# Side-chain swaps in a nanobody against a DUF3795 protein

The target is a DUF3795 domain-containing protein from Chloroflexota.

Target sequence: MDYVLDGYCGVYCGACPILLATKTGKLEEDQQCYGCKSEKPTGFCETCGIKACAINKEFEFCIQCNKLMACDLMLKFRSDTQYPYGQCVMKNMELIKEIGLPAWLEMQSKRWRCEKCGEPHSWYHETCSQCGQTVKDYKAEL

Starting nanobody, numbered sequentially along the chain: QVQLVESGGGLVQAGGSLRLSCAASGSTPFIFFMGWYRQAPGKQRELVAAINPFGQPKYADSVKGRFTLSRDNAKNTVYLQMNSLKPEDTAVYYCNVFSGENYWGQGTQVTVSS

Predicted starting complex, target first:
């Protein structure tokens, strides 16, 4: 099963807590996620309106939509205080447009690793789970 | 460290109701999944109901229409209202919270007598 690390909404799935936990092999099968665009996204993606809209319009990213700045779904996603990483997705998509997806994915894979030990960490980690070093969470990307 | 405290299990006659609750305490960062699994003797643990990151519940087919999952975010508590209980609902029910890691409750026994 291959991981796919970019999402339609500009999420980097490689630092998603769910995807990182999937790699440990310790999640229940129905909890696992190999990425939004993968063959096995989380089963809860059945109700994701952003994904459904992008697929229907045949977009790879929501930034291709000329109505993005007034999109209610994206506005709700980007303002959700329970899952604040959504605040980063516009900047992510602007950078993907500027440098291309392969270069962006390479940048992201390095950005979300502990600088001391190289262990991957999620958007929300403030300390490395392996060595305890302080890491930069999503707030540093704002 | 997240600790889960389950309550509300017990013995009930078929057709009856129970309400399970699960309170998460300790260091409770962003919660991505909350829900309930159950395990009957000799069977694998199975999903009963869970709330997704968008706040929408998902239910196993065997409990749809009978069970209702609700969440109180201010209290980090999830509730499972179980109505029209059947003997096949007999199991140990485990609260599950995913918040970077999976956390599991100790389990609460639900026994439905015919």
């Amino acid at each position: 099963m291959d991981y796919v690390l970019d999402g339609y909404c500009g999420v980097y799935c490689g630092a998603c807590p769910i995807l990182l936990a999937t790699k440990t092999g310790k999640l229940e099968e129905d909890q696992q996620c190999y990425g939004c665009k993968s063959e096995k996204p989380t089963g809860f993606c059945e109700t994701c309106g952003i994904k459904a809209c992008a697929i229907n319009k045949e977009f790879e990213f929501c930034i291709q939509c000329n109505k993005l700045m007034a999109c209610d779904l994206m506005l709700k996603f980007r303002s959700d205080t329970q899952y604040p990483y959504g605040q980063c997705v516009m900047k992510n998509m602007e950078l993907i447009k500027e440098i291309g997806l392969p270069a962006w994915l390479e940048m992201q894979s390095k950005r979300w690793r502990c600088e001391k030990c190289g262990e991957p960490h999620s958007w929300y980690h403030e300390t490395c789970s392996q060595c305890g070093q302080t890491v930069k969470d999503y707030k540093a990307e704002l | 460290q997240v600790q889960l405290v389950e309550s509300g299990g017990g013995l009930v006659q078929a057709g009856g109701s129970l309400r399970l609750s699960c309170a998460a305490s300790g260091s409770t960062p962003f919660i991505f999944f909350m829900g309930w699994y159950r395990q009957a003797p000799g069977k694998q643990r199975e999903l009963v109901a869970a709330i997704n990151p968008f706040g929408q519940p998902k239910y196993a087919d065997s409990v749809k229409g009978r069970f209702t999952l609700s969440r109180d975010n201010a209290k980090n508590t999830v509730y499972l209202q179980m109505n029209s209980l059947k003997p096949e609902d007999t199991a140990v029910y485990y609260c599950n919270v995913f918040s970077g890691e999976n956390y599991w409750g100790q389990g609460t026994q639900v026994t439905v007598s015919s």

Every structure and binding outcome described here comes from computational prediction, not measurement.

## Across the three CDR loops

Is the F30W+K58N candidate predicted to be a stronger binder than the starting design? No, a far weaker one. In the starting design, F30 of CDR1 rests against the target's Q82, P84 and Y124, while K58 of CDR2 only grazes its F44 and E46. The candidate has no reliably modelled binding position, so neither the larger ring nor the lost charge can be singled out.

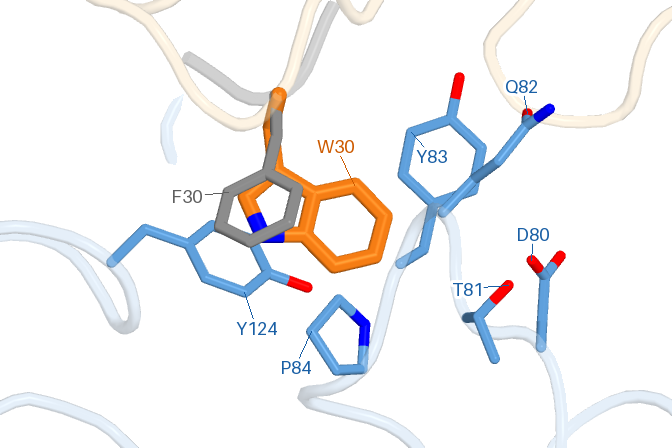
F30W near target Q82, P84 and Y124, with the candidate laid onto the earlier pose, the old side chain gray, the new one orange and target residues blue. These views use one predicted model apiece and draw its polar contacts as dashes; the text follows the consensus of the predictions, so the two can differ.

Is P53E+N102Q expected to bind the target worse? No, better, and it becomes the best design so far. In CDR3, Q102 keeps asparagine's hydrogen bond to target Q31 and, being longer, also reaches L27. Framework Y37 gains a hydrogen bond to the same Q31. These gains may outweigh two losses at target Y83: CDR2's E53 only brushes the ring that proline lay against, and binder I31 loses its backbone hydrogen bond there.

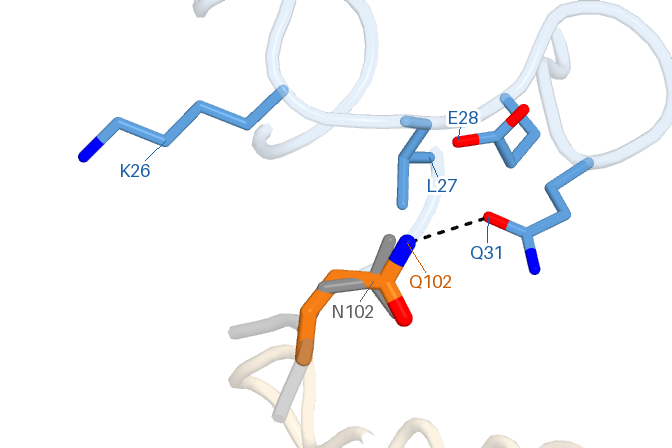
N102Q beside target L27 and Q31.

After N52L, does the modelled nanobody bind more or less avidly? Less avidly, it seems, so N52 stays. Leucine meets target F44 just as asparagine does, adding no new partner for CDR2. Elsewhere, binder Y37 stops resting against target E28, and binder F98 leaves P17. Simply making this position greasier does not appear to help.

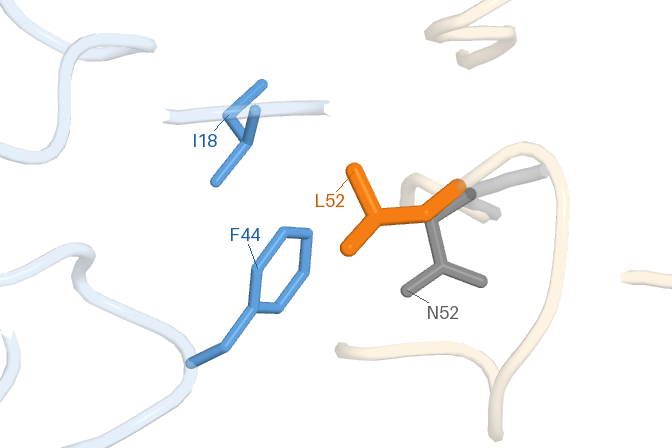
N52L with target I18 and F44, the old binder laid onto the new pose.

In deciding what to keep, should we expect F32Y to bind worse than the best design so far? No, about the same, and F32 stays. This CDR1 phenylalanine lies among target P17, I18, Y83 and Y124. Tyrosine retains only P17 and Y124, and its hydroxyl finds no hydrogen bond, yet the swap seems tolerated.

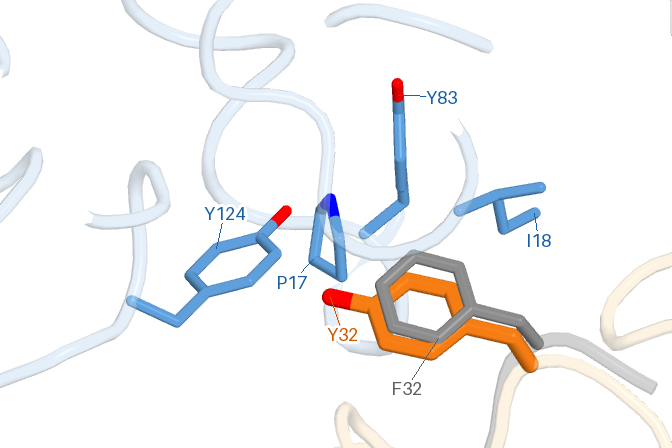
F32Y among target P17, I18, Y83 and Y124.

Is F98W predicted to bind more strongly? No, far more weakly, and it is dropped. F98 in CDR3 covers a nonpolar patch made of target P17, I18, A21 and L27. With tryptophan, no dependable complex emerges. A plausible inference is that the patch suits the size and shape of phenylalanine and cannot take the larger double ring.

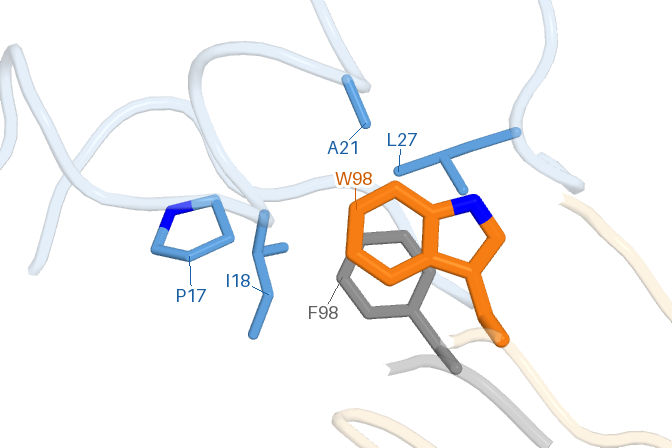
F98W at target P17, I18, A21 and L27.

## CDR2, CDR1 and the surfaces around target F44 and Y83

Is Q56H+P57I a stronger binder in the model? Yes, and both CDR2 swaps are carried forward. Glutamine hydrogen-bonds to the side chain and backbone of target T47, whereas histidine keeps just the side-chain bond. Neither residue at 57 makes lasting contact with the target. However, binder I31 regains its backbone bond to target Y83, and binder E53 settles against that ring. The benefit may come from how the loop sits, though the two swaps cannot be separated.

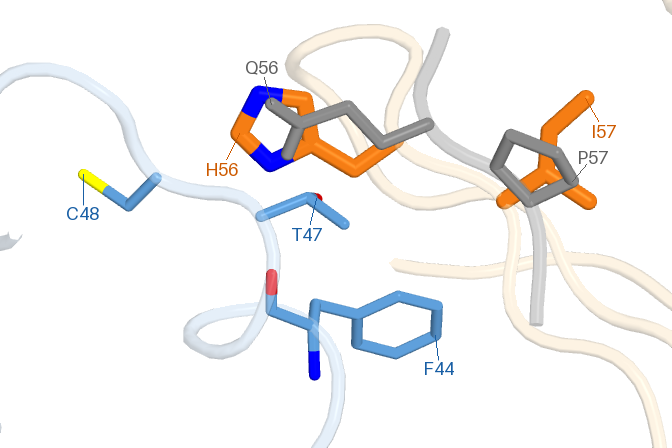
Q56H and P57I near target F44, T47 and C48.

Is E53W+K58W going to bind worse, according to the prediction? Yes, far worse, so both swaps are discarded. Position 53 moves from target Y83 to Y124, and W58 touches G43 as well as the F44 that lysine meets. The whole nanobody shifts. Its F54 finds target C16, Y83 and W123, but CDR1 gives up the F30 contact with P84, the I31 bond to Y83 and the F32 contact with Y124. The added bulk seems to cost CDR1 its fit.

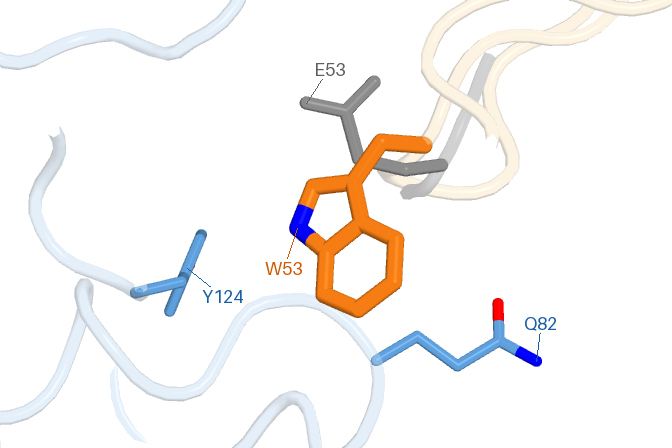
E53W near target Q82 and Y124, the old binder laid onto the new pose.

After F30Y, is computed binding more or less avid? More avid, apparently, and this becomes the best design so far. Tyrosine lies against the same target Y83, P84 and Y124 as phenylalanine, with no new hydrogen bond of its own. The visible gain is over in CDR2, where K58 forms a salt bridge with target D30 and a hydrogen bond to its backbone. The contacts do not explain how the hydroxyl brings that about.

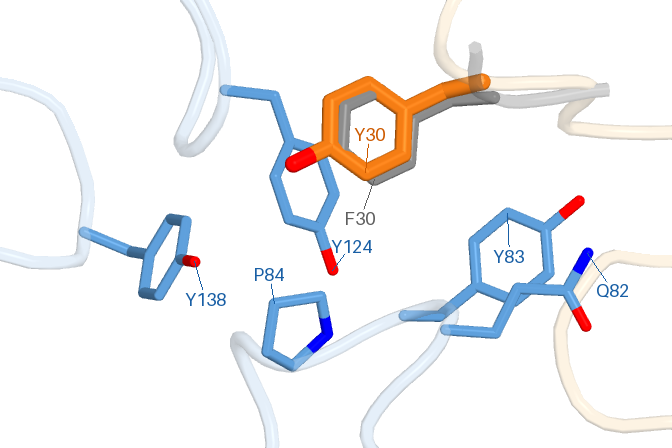
F30Y beside target Y83, P84 and Y124.

Before choosing which to keep, should we expect H56N to bind worse? No, about equally, and H56 remains. In this pair of models, both histidine and asparagine rest against target F44 and C48. A smaller polar side chain can apparently do the same job, so the ring does not seem essential.

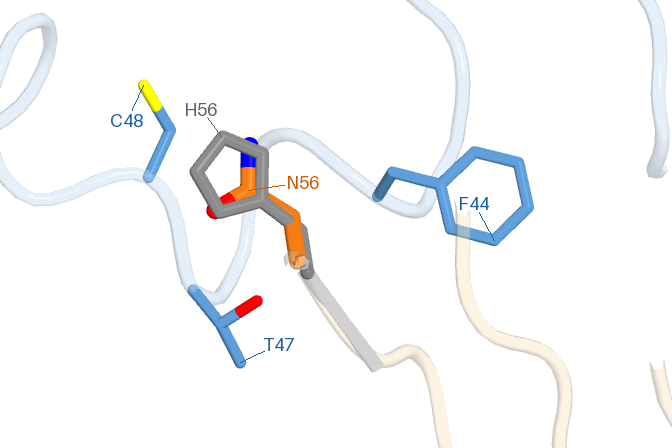
H56N near target F44, T47 and C48.

Is F32Y+Q102N predicted to bind more strongly? No, more weakly, and neither swap is kept. Either ring at 32 touches target P17 and Y124. Asparagine at 102 preserves the hydrogen bond to target Q31 but no longer reaches L27. Since F32Y alone was neutral in an earlier design, the shorter amide is the likelier cause, although this candidate does not isolate it.

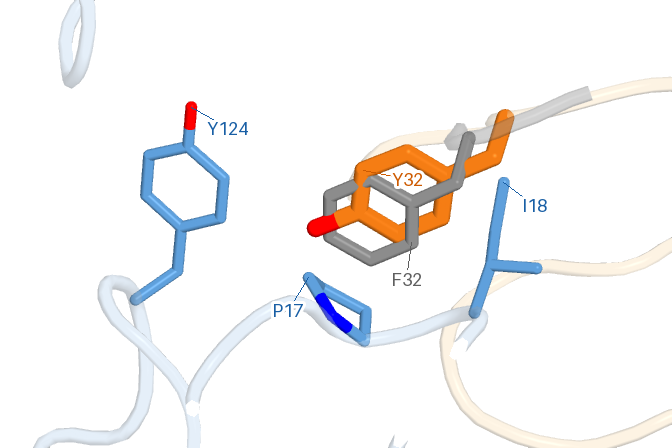
F32Y with target P17, I18 and Y124.

## The surface around target I18 and G43

Is N52Y expected to be a stronger binder? Yes, much stronger, and it is the new best design so far. Asparagine touches target F44, whereas tyrosine spans I18 and G43. Glycine has no side chain, so a flat ring can come close to the backbone there. Nearby, binder F54 gains contacts with target F44, D80 and Y83. This rearrangement of CDR2 seems to more than repay the contacts lost between binder Y30 and target Y83 and between binder F33 and target F44, along with K58's salt bridge to target D30.

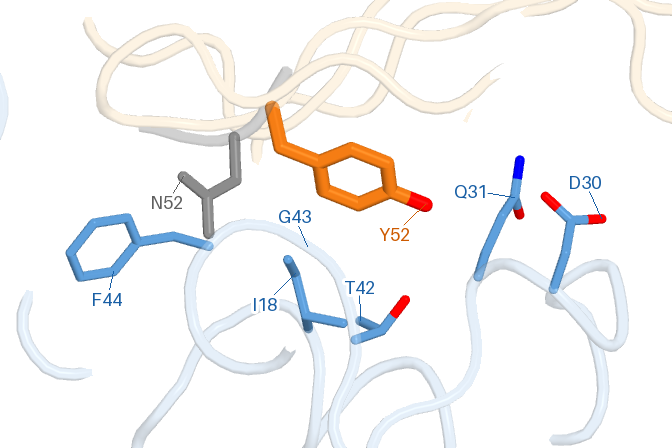
N52Y among target I18, G43 and F44.

Does the model have I31W+Y52L binding worse? Yes, far worse, and the pair is dropped. W31 makes no persistent target contact, losing isoleucine's backbone bond to Y83. L52 keeps target I18 but trades G43 for F44. The nanobody repositions, with its F33 and A50 meeting target F44 and its E53 meeting W123, while CDR1 loses contacts with target P84, Y83 and I18. Either swap could be responsible.

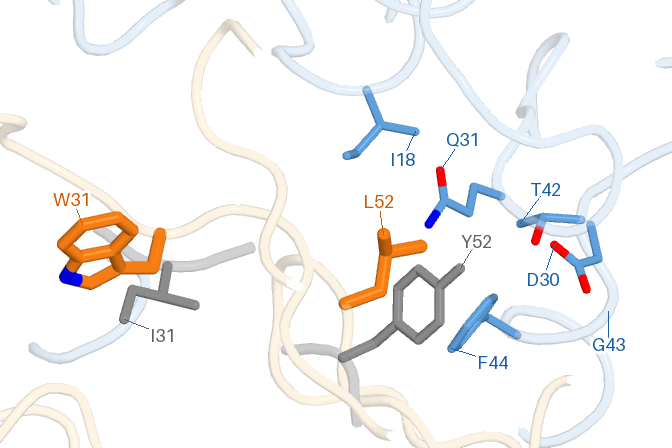
Y52L and I31W, with target I18, G43 and F44.

After K58L+F98M, should we expect more or less avid binding? Far less avid, so neither swap survives. By now K58 forms a salt bridge with target E46 and hydrogen bonds to T42 and the D30 backbone, none of which a leucine side chain can make. Methionine replaces the flat F98 ring on target P17, I18 and A21 with a flexible chain. The prediction settles on no trustworthy arrangement, leaving each swap's share unknown.

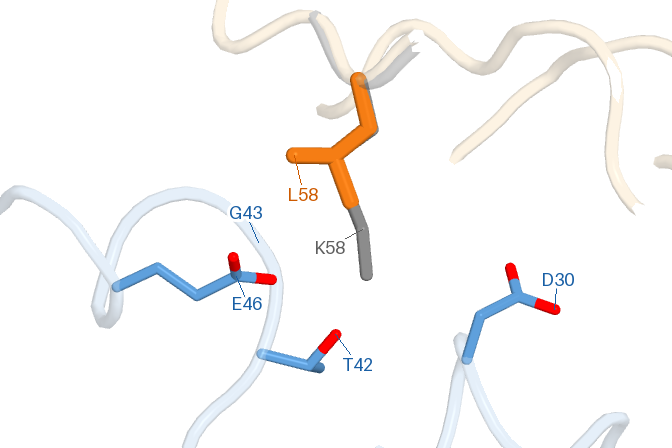
K58L near target D30, T42 and E46, the candidate laid onto the earlier pose.

When deciding what to keep, should we expect Y52F to bind worse than the best design so far? Yes, worse, and tyrosine stays. Phenylalanine still meets target G43 but loses I18, and binder K58 lets go of target T42 and its close fit against E46. Only the hydroxyl has been removed, which suggests it helps position the ring and the surrounding loop, even without an identified hydrogen bond.

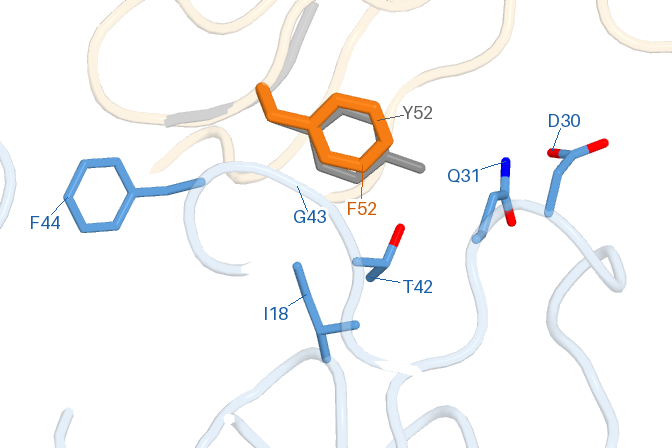
Y52F near target I18, T42 and G43.

## Aromatic side chains and their neighbours

Is F33S predicted to bind more strongly? No, far more weakly, and F33 is retained. This CDR1 ring lies against target I18 and Q31, while serine scarcely reaches Q31. Binder Q102 regains target L27, but Y52 loses target I18, and K58 loses its hydrogen bonds to target D30 and T42. F33 therefore seems both to cover nonpolar surface and to support CDR2.

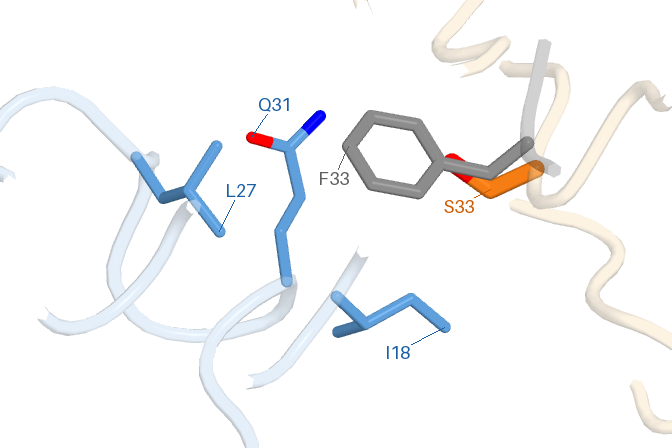
F33S beside target I18, L27 and Q31.

Is Y52A+F98E a stronger binder by this prediction? No, a much weaker one, and it is set aside. Alanine removes the ring spanning target I18 and G43, and glutamate puts a charge where F98 covers target P17, I18 and A21. No credible complex is found. Both swaps look chemically unfavorable, since burying an unpaired charge is costly and alanine has little reach.

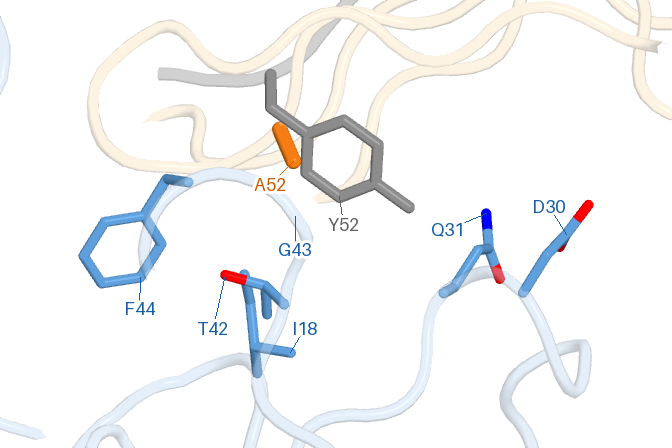
Y52A near target I18, G43 and F44.

Is Y30S+I31F expected to bind worse? Yes, far worse, so CDR1 stays as it is. Serine gives up tyrosine's contacts with target P84 and Y124 and merely skims Q82. F31 preserves the backbone bond to target Y83. Farther off, binder Y52 loses target I18, and K58 loses its bonds to target D30 and T42. The missing ring at 30 is the more obvious suspect, but F31 may contribute.

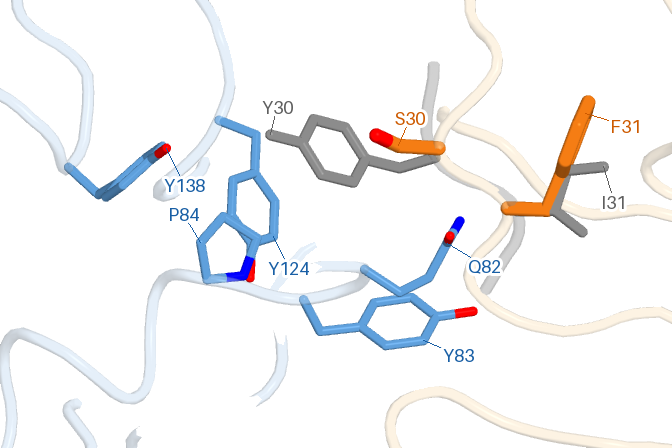
Y30S and I31F near target Q82, Y83, P84 and Y124.

After H56Y+K58L, is modelled binding more or less avid? Much less avid, it seems, and both swaps are left out. Histidine fits against target G43, F44 and T47, hydrogen-bonding to T47 and the G43 backbone, whereas tyrosine keeps only F44. Leucine has no lasting target contact, forfeiting lysine's links to D30, T42 and E46. Binder F98 picks up target L27, which apparently cannot offset so much lost polar contact.

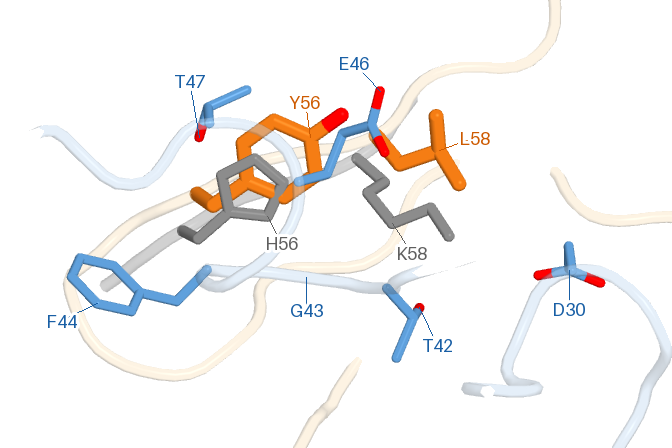
H56Y and K58L near target D30, T42, G43, E46 and T47.

## The whole interface

The best design overall carries F30Y, N52Y, P53E, Q56H, P57I and N102Q. It is predicted to bind far better than the starting design, with a confidently modelled interface.

Final sequence: QVQLVESGGGLVQAGGSLRLSCAASGSTPYIFFMGWYRQAPGKQRELVAAIYEFGHIKYADSVKGRFTLSRDNAKNTVYLQMNSLKPEDTAVYYCNVFSGEQYWGQGTQVTVSS

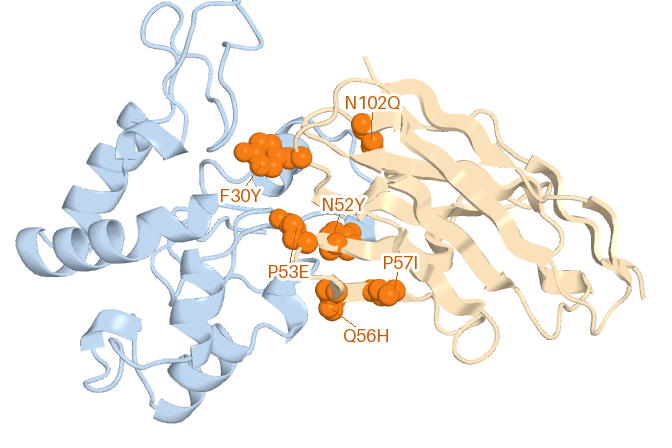
The final complex, with the target pale blue, the binder pale orange and the side chains that differ from the start as orange spheres.

What does this target want from a binder? The predictions favor aromatic rings around the target's nonpolar P17, I18 and A21: phenylalanine at binder positions 33 and 98, phenylalanine or tyrosine at 32, and tyrosine in particular at 52. They also favor tyrosine at 30 against target P84 and Y124. In the final model, binder F54 and the I31 backbone engage target Y83.

Around these rings, the predictions favor polar partners: lysine at 58 for target D30, T42 and E46, histidine or perhaps asparagine at 56, and probably glutamine at 102 for target Q31. Binder Y37, R45, L47, N96 and W104 meet the target's stretch from E28 to Q31, but were never varied.

The predictions argue against shrinking the rings at 33 and 52 or enlarging the one at 98. Every candidate that introduces a tryptophan or replaces K58 is predicted to bind far worse, though all except F98W carry a second swap that may share the blame.